Designing a nanobody against a bacterial peroxiredoxin

A cysteine, the residue with which peroxiredoxins reduce peroxides, marks the site considered here on a bacterial thioredoxin-dependent peroxiredoxin. The binder is a nanobody, and residues are numbered sequentially along each chain rather than by an antibody scheme.

Target sequence: MTPRKKPLQTGERAPDFTLDDQEGQPVASADLRREGCVVVYFYPKDDTPGCTVQACSFRDHFADFQDAGASVVGISSDSVASHRAFAERHRLPFTLLADRGGKVRAAFGVPKTLGLLDGRMTFVIDREGVVRHTFNSQIRARKHIEEALGVVRSLVG

Starting nanobody: QVQLQESGGGLVQAGGSLRLSCAASGQTSSDYATGWFRQAPGKEREFVALIFWFDGVTYYADSVQGRFTISRDNAETTVYLQMNSLKPEDTAVYYCAAFYLDKDSPKFTPQYWGQGTQVTVSS

In silico complex, binder last:
């Protein structure tokens, strides 16, 4: 995968990837896209307040994403074990993927906040692999869910 | 607008401690980060510590890791820098700085600075 200087934009094709989920099983993005739209959200780190709010908001709306035929995956550079603990603690029903070394994040062009903190950015990717929505905000954790859900519903429409 | 006022600087012996405060006034929100920078005579201003308000995540320069602690008081919109095990090399003017985080891809360039407070560590 080739790192990007700028984030993927709407209309661009997202790179395909395979990462281990919180159970240690490989998950391929192409497989997810066969089932419908894929919401891919990058977040800085397990068990921080902002990441917990965001993950719990995706959890609380998970049935809505399922009803729209969308998969939800969260991606951080935390380990598989960390993701398992985080998902178990908060009863997260969706997949968390371990991007060890940050290669997938770099391929999506997710910028670091102030050059220090891994960015918080959400992408909605359609069945053909085309980016339909992006949202980049460290602070507005719940807004990531609101916007993504609106977009996936409009694509089913 | 945010205005930043440092306090707590002074003269201290090596091995001692100081606590710096940064009081913010004006319109503030949870969408910023507050940090400390320092500038020793004849040197460039360097990063010391940072705290993100929204998440409480902290970062430290390698030279102060384990000795300095950045923290905040939400009720007062005040950020503190607890400086322990001080060394003569910590002698500098310490500046409080603020970063807005409401834009995509914010740069590591503070939008607001305090006036600075002198810390002098004698051997």
């Amino acid at each position: 995968m080739t790192p990007r200087k700028k984030p993927l934009q709407t209309g661009e094709r997202a790179p395909d990837f395979t990462l281990d989920d919180q159970e240690g099983q490989p998950v391929a993005s192409a497989d997810l896209r066969r089932e419908g739209c894929v919401v891919v959200y990058f977040y800085p780190k397990d068990d921080t307040p902002g990441c917990t709010v965001q993950a719990c908001s995706f959890r609380d709306h998970f049935a809505d994403f399922q009803d729209a035929g969308a998969s939800v995956v969260g991606i951080s550079s935390d380990s598989v074990a960390s993701h398992r603990a985080f998902a178990e603690r908060h009863r997260l029903p969706f997949t968390l993927l371990a991007d060890r070394g940050g290669k997938v994040r770099a391929a999506f062009g997710v910028p670091k906040t102030l050059g220090l903190l891994d960015g918080r950015m959400t992408f909605v990717i359609d069945r053909e692999g085309v980016v339909r929505h992006t949202f980049n905000s460290q602070i507005r954790a719940r807004k990531h869910i609101e916007e993504a859900l609106g977009v996936v519903r409009s694509l089913v429409g | 607008q945010v205005q930043l006022q440092e306090s707590g600087g002074g003269l201290v012996q090596a091995g001692g401690s100081l606590r710096l405060s940064c009081a913010a006034s004006g319109q503030t929100s949870s969408d910023y980060a507050t940090g400390w920078f320092r500038q020793a005579p004849g040197k460039e201003r360097e990063f010391v510590a940072l705290i993100f308000w929204f998440d409480g995540v902290t970062y430290y320069a390698d030279s102060v890791q384990g000795r300095f602690t950045i923290s905040r008081d939400n009720a007062e919109t005040t950020v503190y820098l607890q400086m322990n095990s001080l060394k003569p090399e910590d002698t500098a003017v310490y500046y409080c700085a603020a970063f807005y985080l409401d834009k995509d891809s914010p740069k590591f360039t503070p939008q607001y600075w305090g006036q600075g407070t002198q810390v002098t560590v004698s051997s």

All structures and outcomes below are computed predictions about the interface, not measurements.

In the starting model, binder D55 in CDR2 sits near that cysteine, target C51, and meets target T48, G50 and R120. Hydrophobic side chains from CDR2 and CDR3 gather around a target loop bearing L114, L116 and L117, while binder D31, F54 and L101 touch target I139. Each candidate adds mutations to the current lead, which at first is the starting nanobody.

1. D31S+K107R changes a CDR1 aspartate that rests against target I139 and a CDR3 lysine that grazes target L114. The candidate comes out far behind in the prediction. It cannot be placed reliably on the target, so there are no new contacts to explain the loss or to separate the mutations.

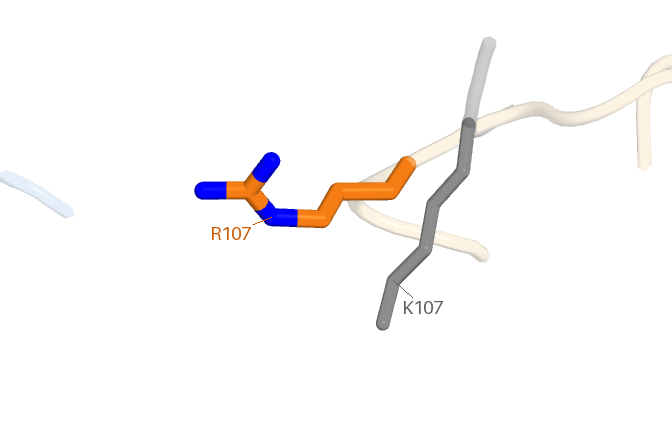
K107R laid onto the earlier design's pose, with the old side chain gray and the new one orange; target residues, blue in close-ups, are too distant to appear. Only one of the repeated predictions is pictured each time, with dashes for its possible hydrogen bonds; the text follows the consensus of the predictions, so the two can differ.

2. S30N+L50H alters residues at the fringe of the interface: S30 in CDR1 brushes target I139, and L50 in CDR2 brushes target L114 and L116. Computed binding goes down sharply. No dependable pose emerges. A polar histidine may be a poor neighbor for the target leucines, but this is conjecture.

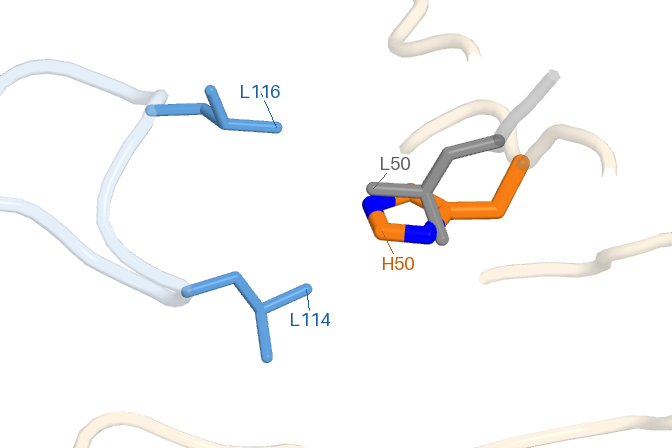
L50H with target L114 and L116.

3. D55W+F108I replaces the aspartate that forms a salt bridge with target R120 and hydrogen bonds with target T48 and the G50 backbone, along with a CDR3 ring lying against target L114 and L116. The pair is predicted to weaken binding greatly. Its binding geometry is uncertain, though tryptophan cannot supply the lost negative charge and may be too bulky here.

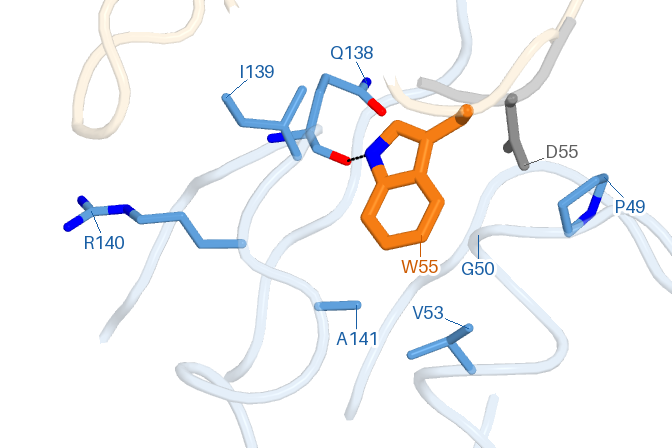
D55W among target P49, G50, V53 and Q138 to A141.

4. D55E+P106T lengthens the same aspartate by one carbon and replaces a CDR3 proline that touches target L114. Computed binding goes up substantially, and this candidate becomes the current lead. Binder E55 keeps the aspartate's bonds, fits against target G50 and adds a hydrogen bond to the target C51 backbone. The longer reach probably seats the carboxylate better at the start of the helix, where backbone NH groups welcome a negative charge. Meanwhile, binder T106 meets target P111, and binder S105 gains a backbone-to-backbone hydrogen bond with target L114, so either mutation may contribute.

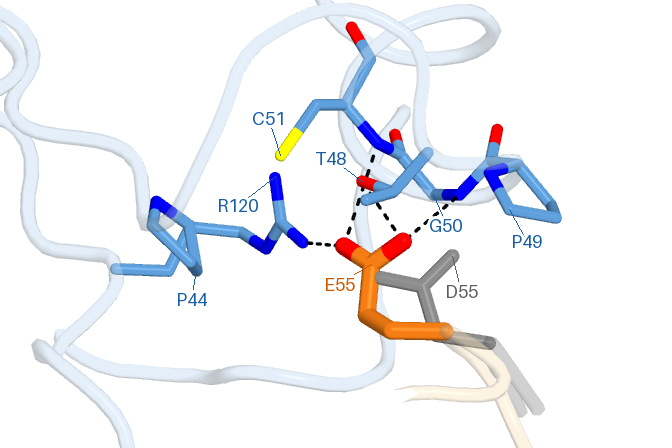
D55E with target P44, T48, P49, G50, C51 and R120.

5. D31V+L50F swaps the aspartate beside target I139 for valine and enlarges the leucine that skims target L114 and L116. This candidate is expected to be a much weaker binder than the current lead. Binder F50 does settle against both leucines, but V31 has no lasting contact, and binder F54 gives up target Q138 and I139 to binder Y32. The added bulk may shift neighboring loops out of position.

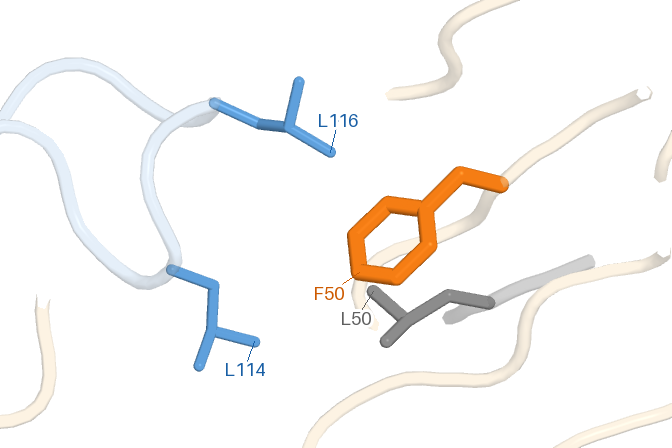
L50F beside target L114 and L116.

6. F54L+F108Y changes two phenylalanines, one in CDR2 against target Q138 and I139, the other in CDR3 against target L116. The prediction puts it well behind. Binder L54 touches target G50 instead, and Y108 only grazes target L114 and L116. Both positions appear to lose nonpolar contact, and their shares of the loss cannot be separated.

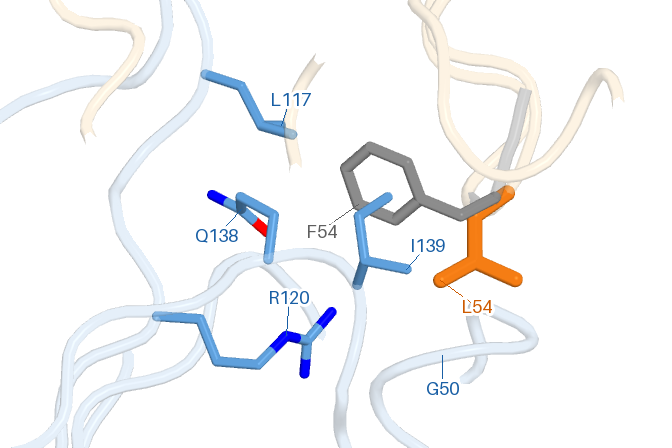
F54L with target G50, L117, R120, Q138 and I139.

7. F52P+F99D replaces a CDR2 ring that contacts target L114, L116 and L117 and a CDR3 ring that contacts target L114. Computed binding falls steeply. Binder P52 retains only target L117, D99 hardly reaches target L114, and binder L101 loses that leucine too. New contacts, including a hydrogen bond from binder D102 to target S137, seem not to repay the loss of hydrophobic cover.

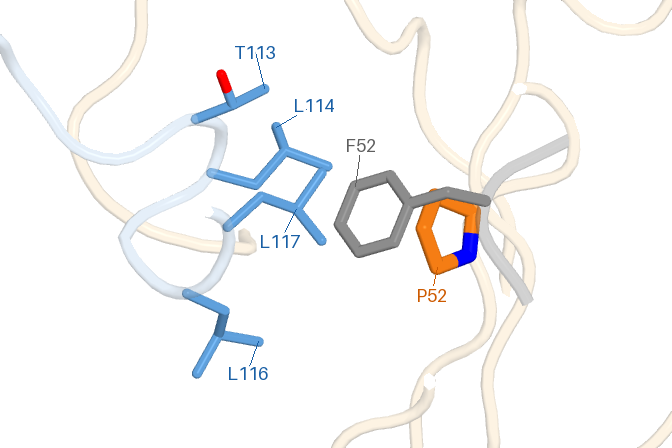
F52P near target T113, L114, L116 and L117.

8. D31R+F52P pairs the same proline substitution, facing the target leucines, with an arginine in place of the aspartate beside target I139. A large weakening of binding is predicted, and the model yields no trustworthy pose. The two results together cast suspicion on proline, which removes the aromatic ring and restricts the backbone, although it is never tested alone.

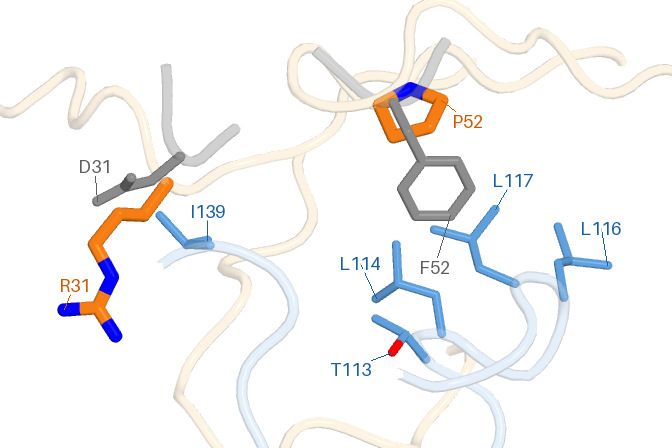
D31R+F52P with target T113, L114, L116, L117 and I139.

9. W53L+V57I changes a CDR2 tryptophan with no consistent target contact and a nearby valine that touches target L117. The candidate comes out ahead in the prediction, and both mutations are carried forward. Binder L53 likewise has no regular partner, while I57 spans target K45, T48 and L117. Its extra carbon plausibly fills space between the two target loops, though an indirect effect of W53L remains possible.

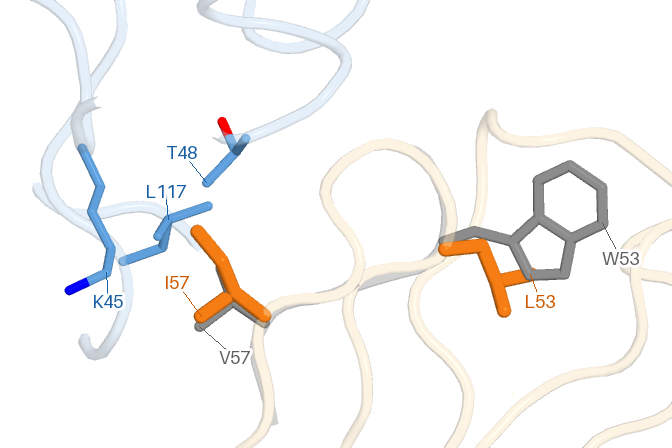
W53L+V57I with target K45, T48 and L117.

10. L101E+S105V alters a CDR3 leucine lying against target L114 and the serine whose backbone bonds to that same residue. Computed binding goes down. The backbone bond survives, and binder E101 gains a salt bridge with target R140 and hydrogen bonds with target S137 and the Q138 backbone. However, it leaves target L114, and binder T106 loses a backbone bond with target G115. The new polar contacts may not cover these losses and the cost of stripping water from a charge.

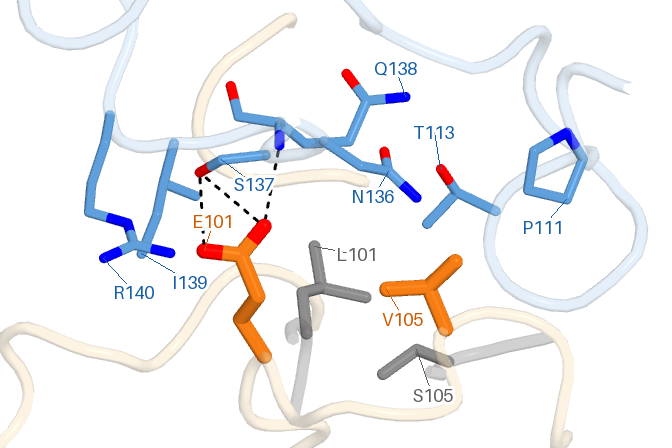
L101E+S105V with target P111, T113 and N136 to R140.

11. I57T+F108M replaces the isoleucine spanning target K45, T48 and L117 and the phenylalanine against target L116. The result is expected to be a weaker binder. Binder M108 reaches target L114 as well as L116, but T57 keeps only target L117. Binder F54 changes partners, and E55 loses its bond to the target G50 backbone. A smaller, more polar residue at binder position 57 may support this region less well.

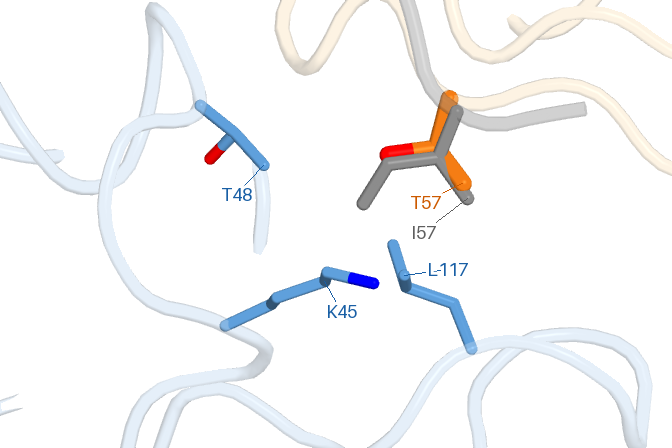
I57T beside target K45, T48 and L117.

12. Y100R+D104P changes two CDR3 residues, neither of which keeps in contact with the target. The pair is predicted to strengthen binding and joins the current lead. Binder R100 still lacks a stable partner, whereas P104 meets target N136, and binder F54 trades target Q138 for G50 and A141. Proline may steady the loop in a useful shape, but its effect is not isolated from the arginine's or from the change in net charge.

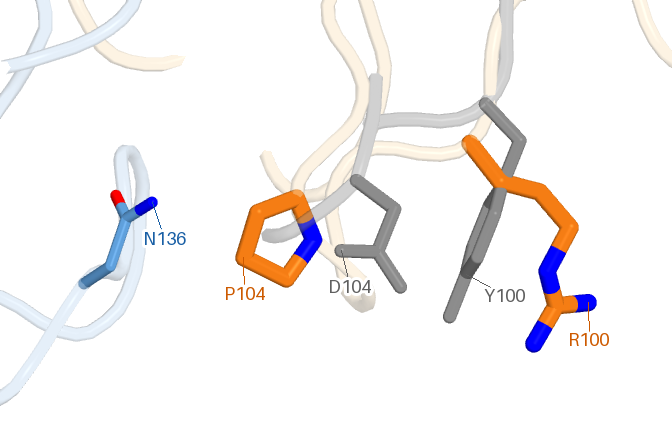
Y100R+D104P with target N136.

13. L101M+D102T replaces the CDR3 leucine that now bridges target L114 and I139, plus an aspartate that just reaches target I139. It finishes far behind in the prediction. Binder M101 holds only target L114, T102 makes no persistent contact, and binder D31 loses target I139 while Y32 gains it. As in candidate 10, branched leucine may fit this gap better than a longer, flexible side chain, though both candidates carry a second mutation.

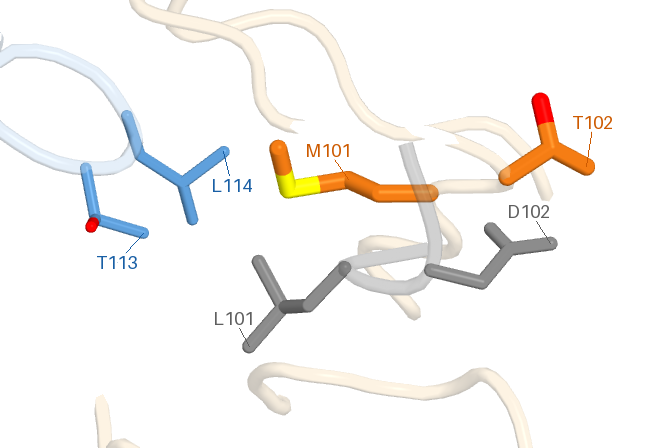
L101M+D102T near target T113 and L114, with the old binder laid onto the new pose.

14. E55Y+Y59G changes the glutamate bonded to target T48, C51 and R120, and a CDR2 tyrosine that lies against target L116 and L117 and hydrogen-bonds to the L116 backbone. Computed binding drops heavily. Binder Y55 touches target T48 and L117 without the polar bonds, G59 scarcely meets target L116, and binder F54 loses its former partners. Losing the carboxylate and losing the ring at position 59 are both likely to be costly.

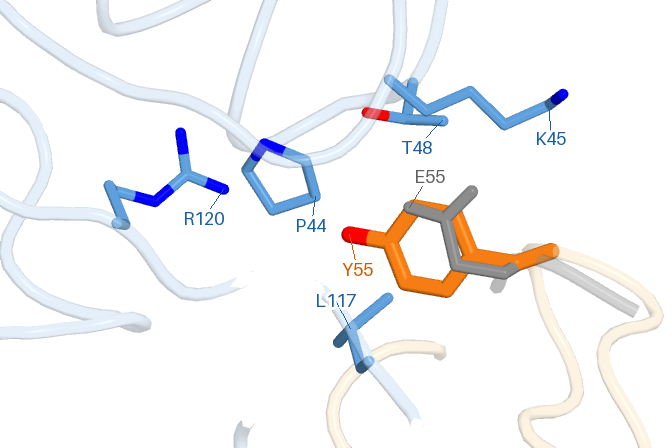
E55Y with target P44, K45, T48, L117 and R120, the old binder laid onto the new pose.

15. F52Y+S105G adds a hydroxyl to the ring against target L114 and L117 and trims the serine whose backbone pairs with target L114. The candidate is expected to bind much more weakly. Binder Y52 keeps only target L117, and the CDR3 backbone bonds to target L114 and G115 disappear. The hydroxyl may suit its nonpolar surroundings poorly. Glycine may also loosen the loop, since valine at the same position preserves the bond to target L114.

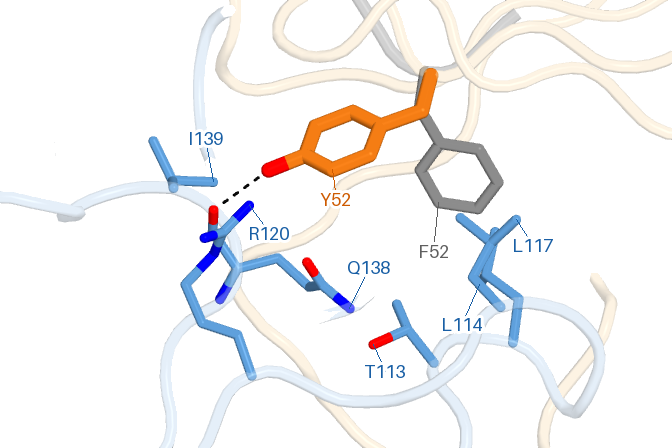
F52Y among target T113, L114, L117, R120, Q138 and I139.

16. A33W+E55M enlarges a CDR1 alanine in light contact with target L114 and substitutes methionine for the glutamate bonded to target T48, C51 and R120. The mutations are predicted to weaken binding severely. Binder W33 meets target L114 and L117, but binder F52 loses target L114, perhaps through crowding. Binder M55 touches target P44, T48 and L117 with no hydrogen bond or salt bridge, suggesting that length without charge is not enough.

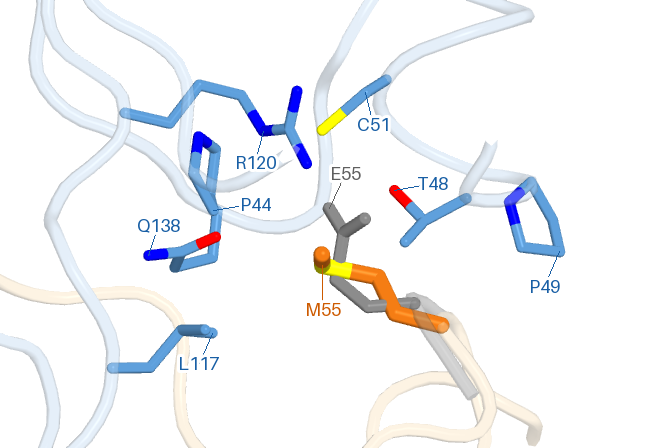
E55M with target P44, T48, P49, C51, L117, R120 and Q138.

The best design overall is candidate 12, which carries W53L+D55E+V57I+Y100R+D104P+P106T. It is predicted to bind far more strongly than the starting nanobody, and its interface is modelled with confidence.

Final sequence: QVQLQESGGGLVQAGGSLRLSCAASGQTSSDYATGWFRQAPGKEREFVALIFLFEGITYYADSVQGRFTISRDNAETTVYLQMNSLKPEDTAVYYCAAFRLDKPSTKFTPQYWGQGTQVTVSS

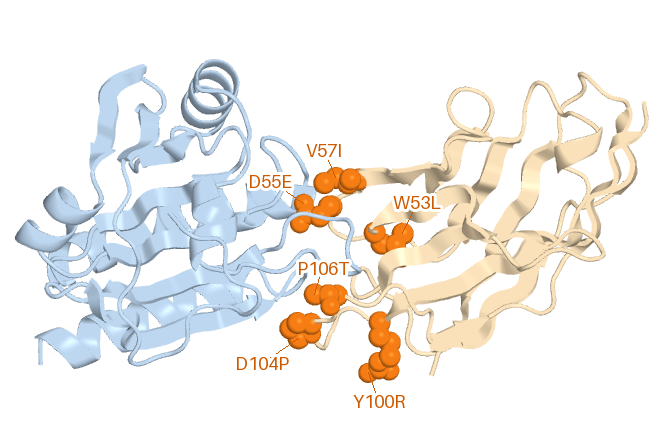
The whole final complex, with the target pale blue, the binder pale orange and the side chains that differ from the start as orange spheres.

Against this target, the predictions favor an acidic anchor beside a broad hydrophobic surface. At binder position 55 they favor glutamate, which reaches target T48, R120 and the C51 backbone. Around the target's L114, L116 and L117, they favor the binder's aromatic F52, Y59, F99 and F108. Branched nonpolar residues link the parts of the site: binder I57 joins target T48 to L117, and binder L101 joins target L114 to I139. Binder F54 and D31 also lie against target I139. In CDR3, the favored loop carries P104 and pairs the backbones of S105 and T106 with target L114 and G115.

The predictions disfavor uncharged residues at binder position 55, loss of the interface rings or addition of hydroxyls to them, extra bulk at binder positions 33 and 50, glycine at 105, and replacement of D31 or L101. Because every mutation is tested with a partner, these preferences are inferences. Added contacts, even salt bridges, can accompany weaker computed binding when existing ones are lost.